# Substitutions in a minibinder against a putative pterin-4-alpha-carbinolamine dehydratase

The target is a bacterial putative pterin-4-alpha-carbinolamine dehydratase.

Target sequence: MSNLGQQSCSACSADAPQVTDAEKQTLLKDVPEWQLIVQDGEEQLQRVFTFKNFVQAQAFTNKVADLAEEEGHHPAILLEWGKATVRWWTHKIGGLHKNDFIMAARTDELY

Starting binder sequence: SAAARRRAARRRAVVAAALDLGRRLQRALRGDDEPPGVTVEIRFNDPDGPGYVATVRADGVPNPYEYYDDDDNRVLKRRVN

Structure prediction before any mutation:
Amino acid sequence: MSNLGQQSCSACSADAPQVTDAEKQTLLKDVPEWQLIVQDGEEQLQRVFTFKNFVQAQAFTNKVADLAEEEGHHPAILLEWGKATVRWWTHKIGGLHKNDFIMAARTDELY
Amino acid sequence: SAAARRRAARRRAVVAAALDLGRRLQRALRGDDEPPGVTVEIRFNDPDGPGYVATVRADGVPNPYEYYDDDDNRVLKRRVN
């Protein structure tokens, strides 16, 4: 269990600053399987999860969707045969917040 | 709140419908053991957006289905040709 996986998301205002480069490097130590990417000009966390078949990947996707509803913070999920690609970011700030790292850690615990 | 719970339930229902359609298409076109075949993309928008978009795509069939929730009142689909 990571320390982040035991935390809950906090409120984030639209003018909250994105995490700094130093903060990202520290937070990534708790979620080392996740990659920093840029999509549509917004920085995001991404991880590809692999499975035996479509049904197992679908079951995982359902668990991530349930987690998102519990925490009130939602990802993008791409479900393919044998894999689920999950991306976390905070839309209202156009990039990464500590909440995104918390959700990545919680997502890992579903796998 | 009751309104928040209704929104959450509706999101889960549309996600479940999109995933179920994806599973049925994968089984019908390829089988659970034959990759690749069907892709399901689910994006949840923040509160300022129109809700969410779930797209189900099968290989070789352009844009067969889309599911989305608009104004809490409907889910829309696009037929496969």
């Amino acid at each position: 269990m990571s320390n982040l996986g035991q935390q809950s998301c906090s409120a984030c205002s639209a003018d909250a600053p994105q995490v700094t480069d130093a903060e990202k490097q520290t937070l990534l130590k708790d979620v080392p399987e996740w990659q920093l990417i840029v999509q549509d000009g917004e920085e995001q966390l991404q991880r590809v999860f692999t499975f035996k078949n479509f049904v197992q990947a679908q079951a995982f996707t359902n668990k991530v969707a349930d987690l998102a509803e519990e925490e009130g913070h939602h990802p993008a999920i791409l479900l393919e045969w044998g894999k689920a690609t999950v991306r976390w970011w905070t839309h209202k700030i156009g990039g990464l917040h500590k909440n995104d790292f918390i959700m990545a850690a919680r997502t890992d615990e579903l796998y | 709140s009751a309104a928040a719970r209704r929104r959450a339930a509706r999101r889960r229902a549309v996600v479940a419908a999109a995933l179920d359609l994806g599973r049925r298409l994968q089984r019908a076109l390829r089988g659970d053991d034959e990759p690749p075949g069907v892709t399901v993309e689910i994006r949840f928008n923040d509160p300022d957006g129109p809700g969410y978009v779930a797209t189900v795509r099968a290989d070789g069939v352009p844009n067969p289905y889309e599911y989305y929730d608009d104004d809490d009142n409907r889910v829309l689909k696009r037929r496969v040709n």

All structures and binding effects here are computed, and would need experiments to confirm them.

## The binder's strands and their surroundings

Does E41M, in the binder's first strand, affect binding? The starting design has no reliable placement on the target, so E41 has no assignable contacts. It seems to: predicted binding weakens. Trading the carboxylate for a hydrophobic side chain leaves the placement unresolved, so no contact explains the drop.

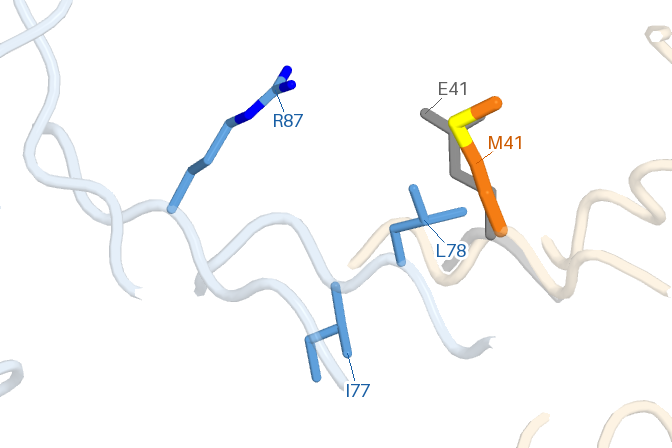
E41M with target I77, L78 and R87, showing the old side chain in gray, the new one in orange and target residues in blue. Here and below, any dashes link polar atoms that lie close in one sampled model; the description keeps to bonds found in a majority of the models.

Consider G22Y in the first helix with V38I in a loop, both at sites without assignable contacts. Do they raise, lower or preserve binding? They lower it in the prediction. The model still cannot place the binder, and the starting design stays.

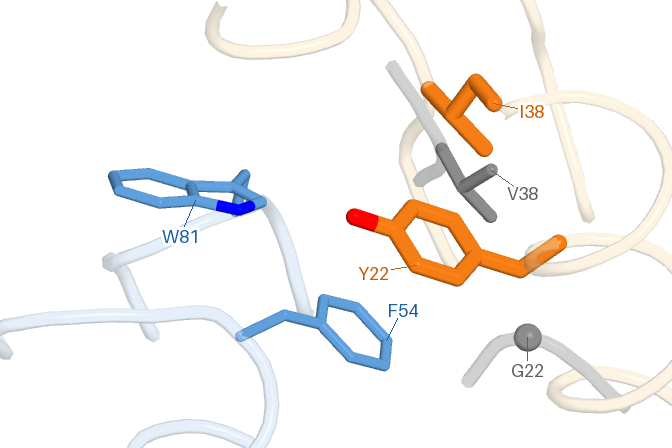
V38I and G22Y with target F54 and W81.

Can F44Y, which adds a hydroxyl to a first-strand ring with no established partner, out-bind the starting design? Yes, by a large predicted margin, making it the best design so far. The binder now docks convincingly, with Y44 against target H74 and P75 and its backbone hydrogen-bonded to target H91. A polar-tipped ring may suit this histidine-bearing patch, though no specific hydroxyl partner is evident.

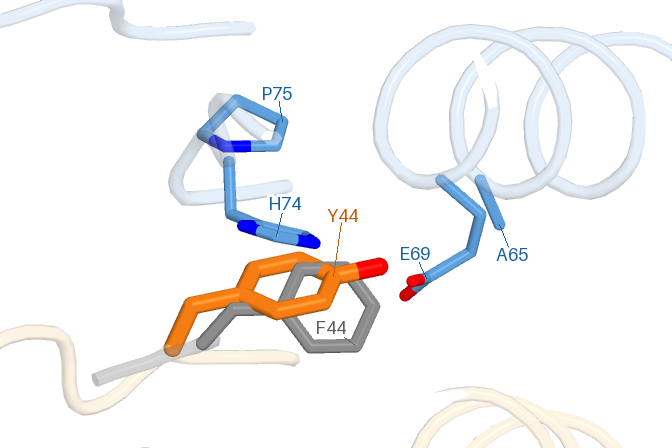
F44Y with target A65, E69, H74 and P75.

Would Y52A, which removes a second-strand ring that has no lasting target contact, outcompete the best design so far? Yes, the prediction is that it would, and it is carried forward. A52 has no lasting contact either, but binder R23 now rests against target Q58. The benefit is probably indirect, perhaps through how the helix settles.

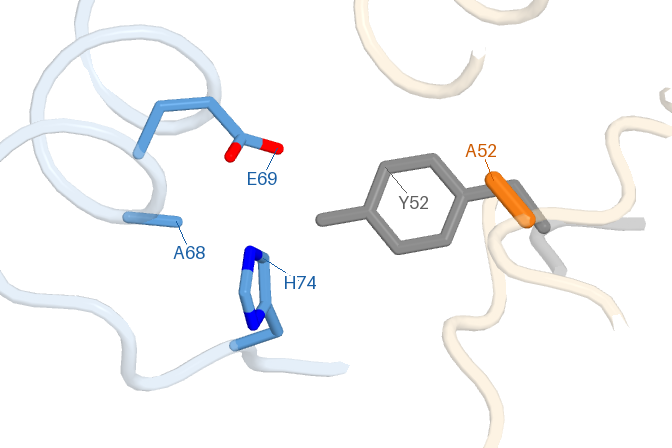
Y52A with target A68, E69 and H74.

## The first helix and the following loop

Do G22Y and E34Y together affect binding? Binder G22 only grazes target F54, as loop residue E34 does target W81. They seem to: predicted binding weakens sharply, and the binder loses its defined placement. Both designs containing G22Y fare worse, hinting that a ring crowds this helix position, but neither isolates it.

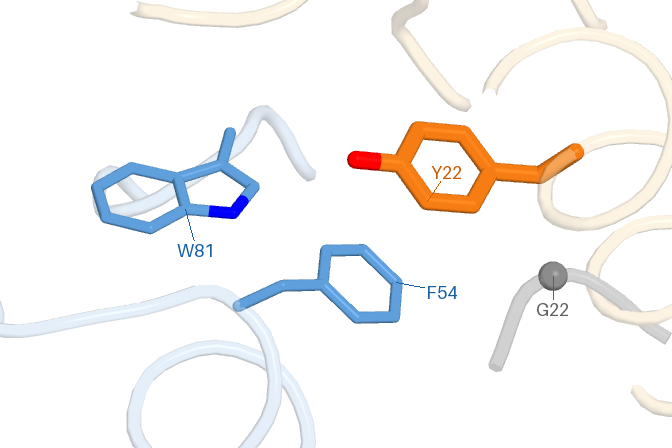
G22Y with target F54 and W81.

Consider E34W alone, replacing the glutamate that skims target W81. Does it raise, lower or preserve binding? It roughly preserves predicted binding and is not kept. Despite its size, W34 still only brushes W81, while binder L19 loses contact with target T61. Neighboring aromatic rings do not necessarily stack.

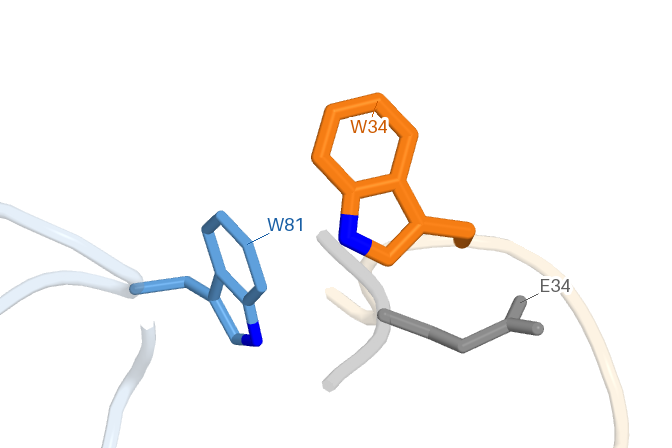
E34W with target W81.

Can A8L, enlarging a helix residue that just reaches target E69, out-bind the best design so far? No, it is predicted to tie, so A8 stays. Leucine lies against E69, but binder L19 loses its packing with target N62. Hydrophobic bulk may earn little beside a charged side chain.

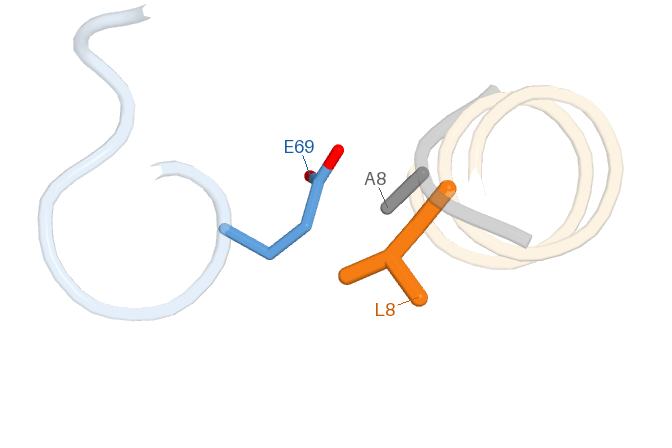
A8L with target E69.

Would P35V, replacing the loop proline that rests on target W81, outcompete the best design so far? Plausibly not; they look evenly matched in the model, and P35 stays. V35 makes no stable contact and binder D32 leaves target V55, but binder Q26 now meets W81, possibly compensating.

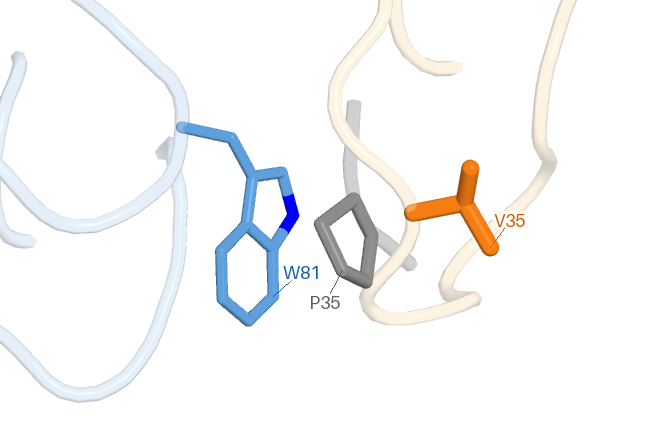
P35V with target W81.

## Along the first strand

Does Y44E, replacing the ring that lies against target H74 and P75, affect binding? It seems to: predicted binding falls steeply, and no reliable docking remains. Glutamate offers no broad, flat face and is costly to shield from water, which may explain why it cannot substitute.

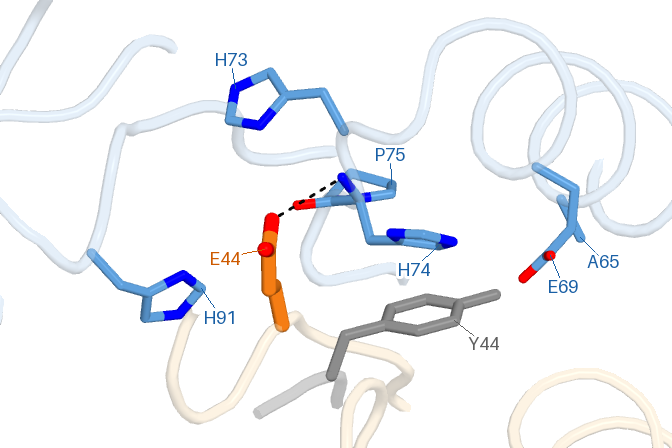
Y44E with target A65, E69, H73, H74, P75 and H91.

Consider E34D with Y44F, where binder E34 brushes target W81 and Y44 covers target H74 and P75. Does the pair raise, lower or preserve binding? It lowers computed binding. Yet F44 keeps that packing, the D34 backbone hydrogen-bonds to W81, and binder P36 also reaches W81. These contacts do not explain the loss, though the earlier F44Y result points toward the missing hydroxyl.

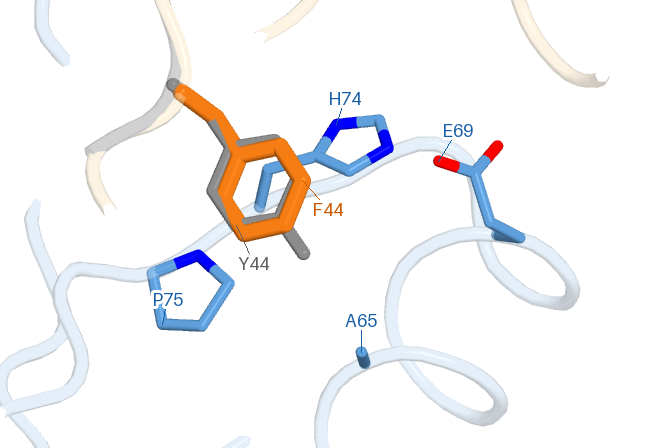
Y44F with target A65, E69, H74 and P75.

Can I42S, at a residue whose backbone pairs with that of target I77, out-bind the best design so far? No, it is predicted to fall far short, with its placement uncertain. Serine has the same backbone groups, so the likely loss is isoleucine's hydrophobic bulk and preference for strands.

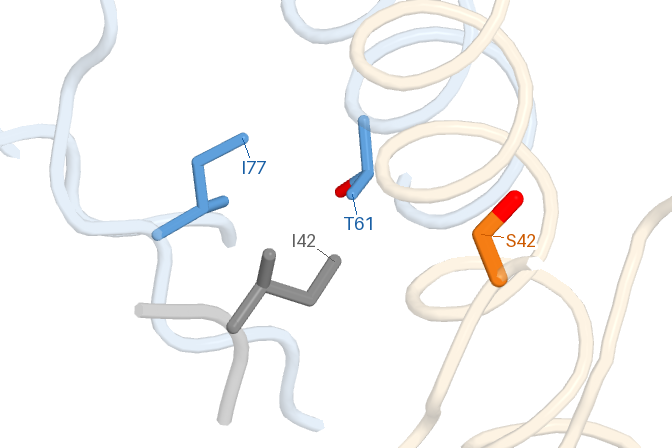
I42S, laid onto the earlier design's pose, with target T61 and I77.

Would V40K outcompete the best design so far? Binder V40 meets target L79 through both packing and a hydrogen bond between backbones. No, it is expected to lose badly, and the model finds no dependable docking. Lysine probably puts a charge where a compact hydrophobic group supports the strand pairing.

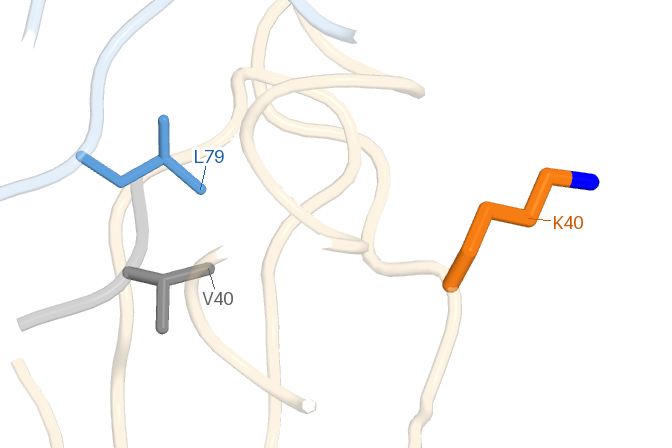
V40K, laid onto the earlier design's pose, with target L79.

Does E41K, reversing the charge of a residue lying against target L78, affect binding? It seems to: predicted binding weakens greatly. K41 still touches L78 and forms backbone hydrogen bonds with target I77 and L79, but the binder sits differently. Nearby target R87 may favor an acidic residue here, which would also fit the E41M result.

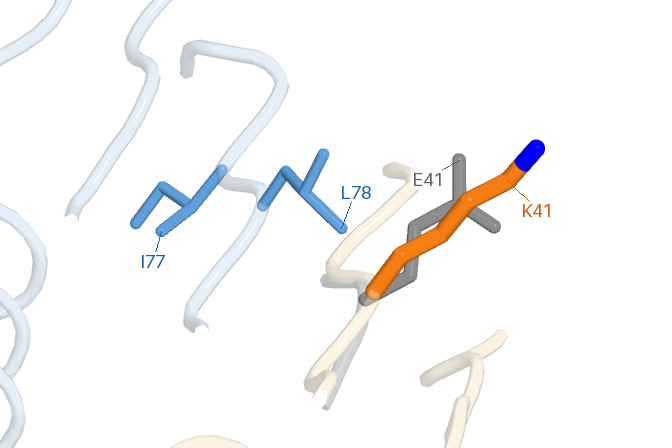
E41K with target I77 and L78.

Consider V15L with Y44F: helix residue V15 skims target A65, and Y44 sits against target H74 and P75. Does the pair raise, lower or preserve binding? It lowers predicted binding substantially. L15 only grazes target T61, N62 and A65, while F44 keeps its packing and pairs with the P75 backbone. Binder Q26, T39 and P47 gain contacts with target W81, L78 and H91, respectively. However, binder R11 and R12 stop packing against target E69, and L19 loses its hydrogen bond to target Q58. Leucine may displace the helix, but its effect cannot be separated from that of Y44F.

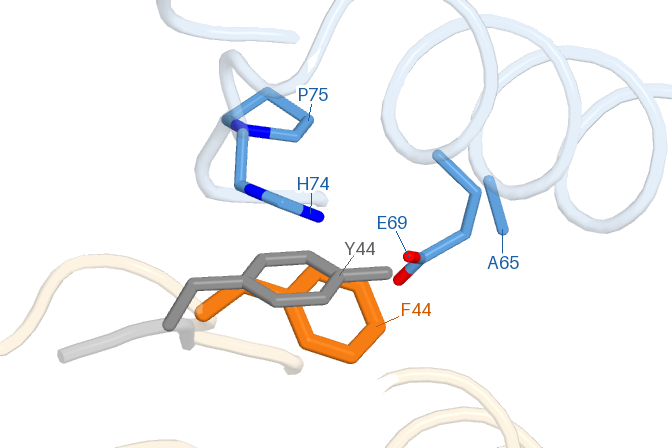
Y44F with target A65, E69, H74 and P75.

## In and around the loop

Can P36S in the loop with R74A in the fourth strand out-bind the best design so far, still the one carrying F44Y and Y52A? Neither P36 nor R74 touches the target consistently. Yes, the prediction says it can, and both substitutions are kept. S36 just reaches target W81 and A74 has no stable contact, while binder L19 and T39 lose packing with target T61 and E80, respectively. The contacts do not explain the gain, and neither substitution can be credited alone.

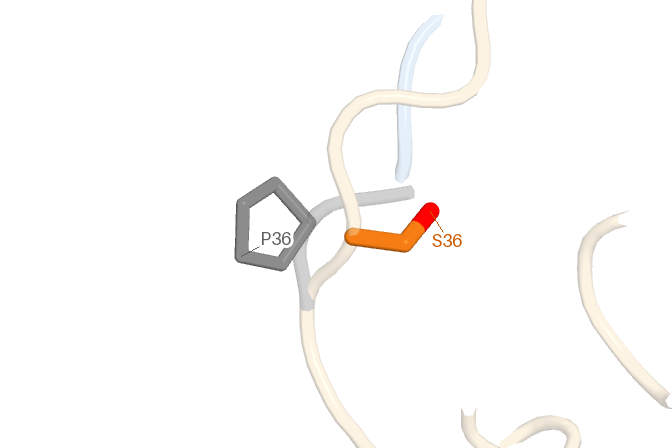
P36S, with no target residue close enough to be drawn.

Would Q26A with E34D outcompete this new best design so far? Binder Q26 leans on target F54, and the E34 backbone hydrogen-bonds to target W81. Plausibly not; predicted binding is about equal, and the pair is dropped. A26 still meets F54, but D34 disengages, and binder D32 and D33 lose contacts with target V55, W81 and N53. The helix may compensate, as binder R12 gains a hydrogen bond to target N62 and packing with A65, and binder L19 regains target T61.

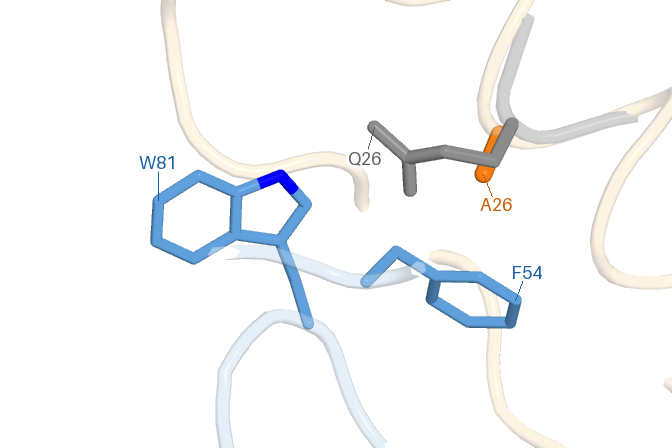
Q26A with target F54 and W81.

Do D32N and R43L together affect binding? Binder D32 touches target V55 and hydrogen-bonds through its backbone to target W81, while binder R43 lies near the similarly charged target R87. They do not appear to in the prediction, and neither is kept. N32 retains those contacts, adds packing with target N53, and hydrogen-bonds to the backbone of target F54 and V55. L43 removes the charge pairing but scarcely reaches target A76 and R87. Binder L19 regains target T61, while binder D33 loses its hydrogen bond to N53, so gains and losses may cancel.

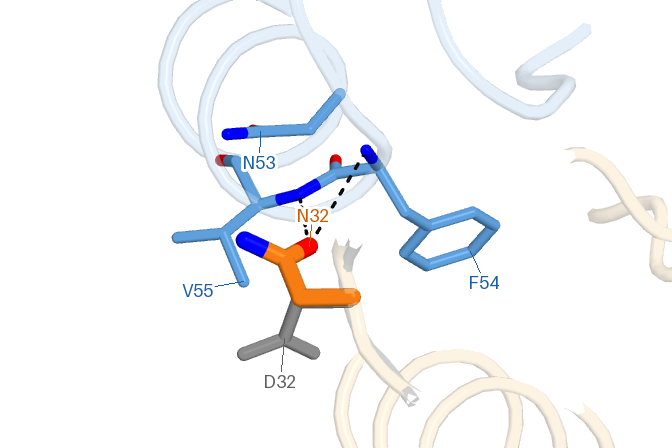
D32N with target N53, F54 and V55.

## The whole interface

The best design overall carries P36S, F44Y, Y52A and R74A. It is modelled with confidence and predicted to bind far better than the start.

Final binder sequence: SAAARRRAARRRAVVAAALDLGRRLQRALRGDDEPSGVTVEIRYNDPDGPGAVATVRADGVPNPYEYYDDDDNAVLKRRVN

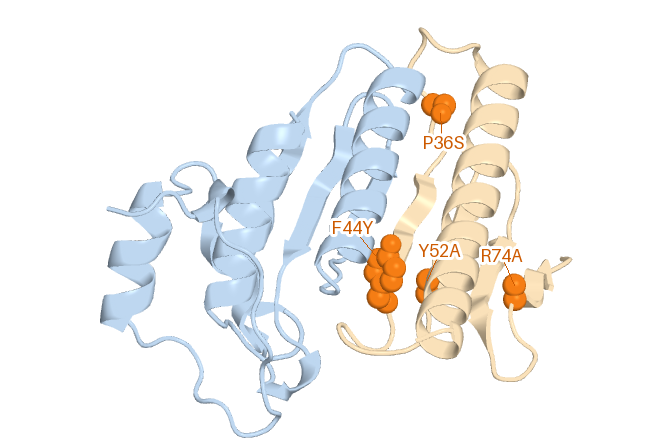
The whole final complex, with the target in pale blue, the binder in pale orange and side chains that differ from the start as orange spheres.

What does this target want from a binder? The predictions favor a strand that pairs with the backbone of target I77 and L79, carrying branched hydrophobic side chains at binder positions 40 and 42 and glutamate at 41. At binder position 44 they favor tyrosine against target H74 and P75.

Alongside, the binder's helix forms salt bridges from R11 and R12 to target E69 and D66, sets L19 against target Q58 and N62, and brings R23 and Q26 onto target F54. The binder loop facing target V55 and W81 tolerates several substitutions, though extra contacts there do not reliably improve predicted binding.

The predictions argue against lysine at binder position 40, methionine or lysine at 41, serine at 42, and glutamate or phenylalanine at 44. Added bulk at 15 and 22 also looks unfavorable, although that evidence comes only from paired substitutions.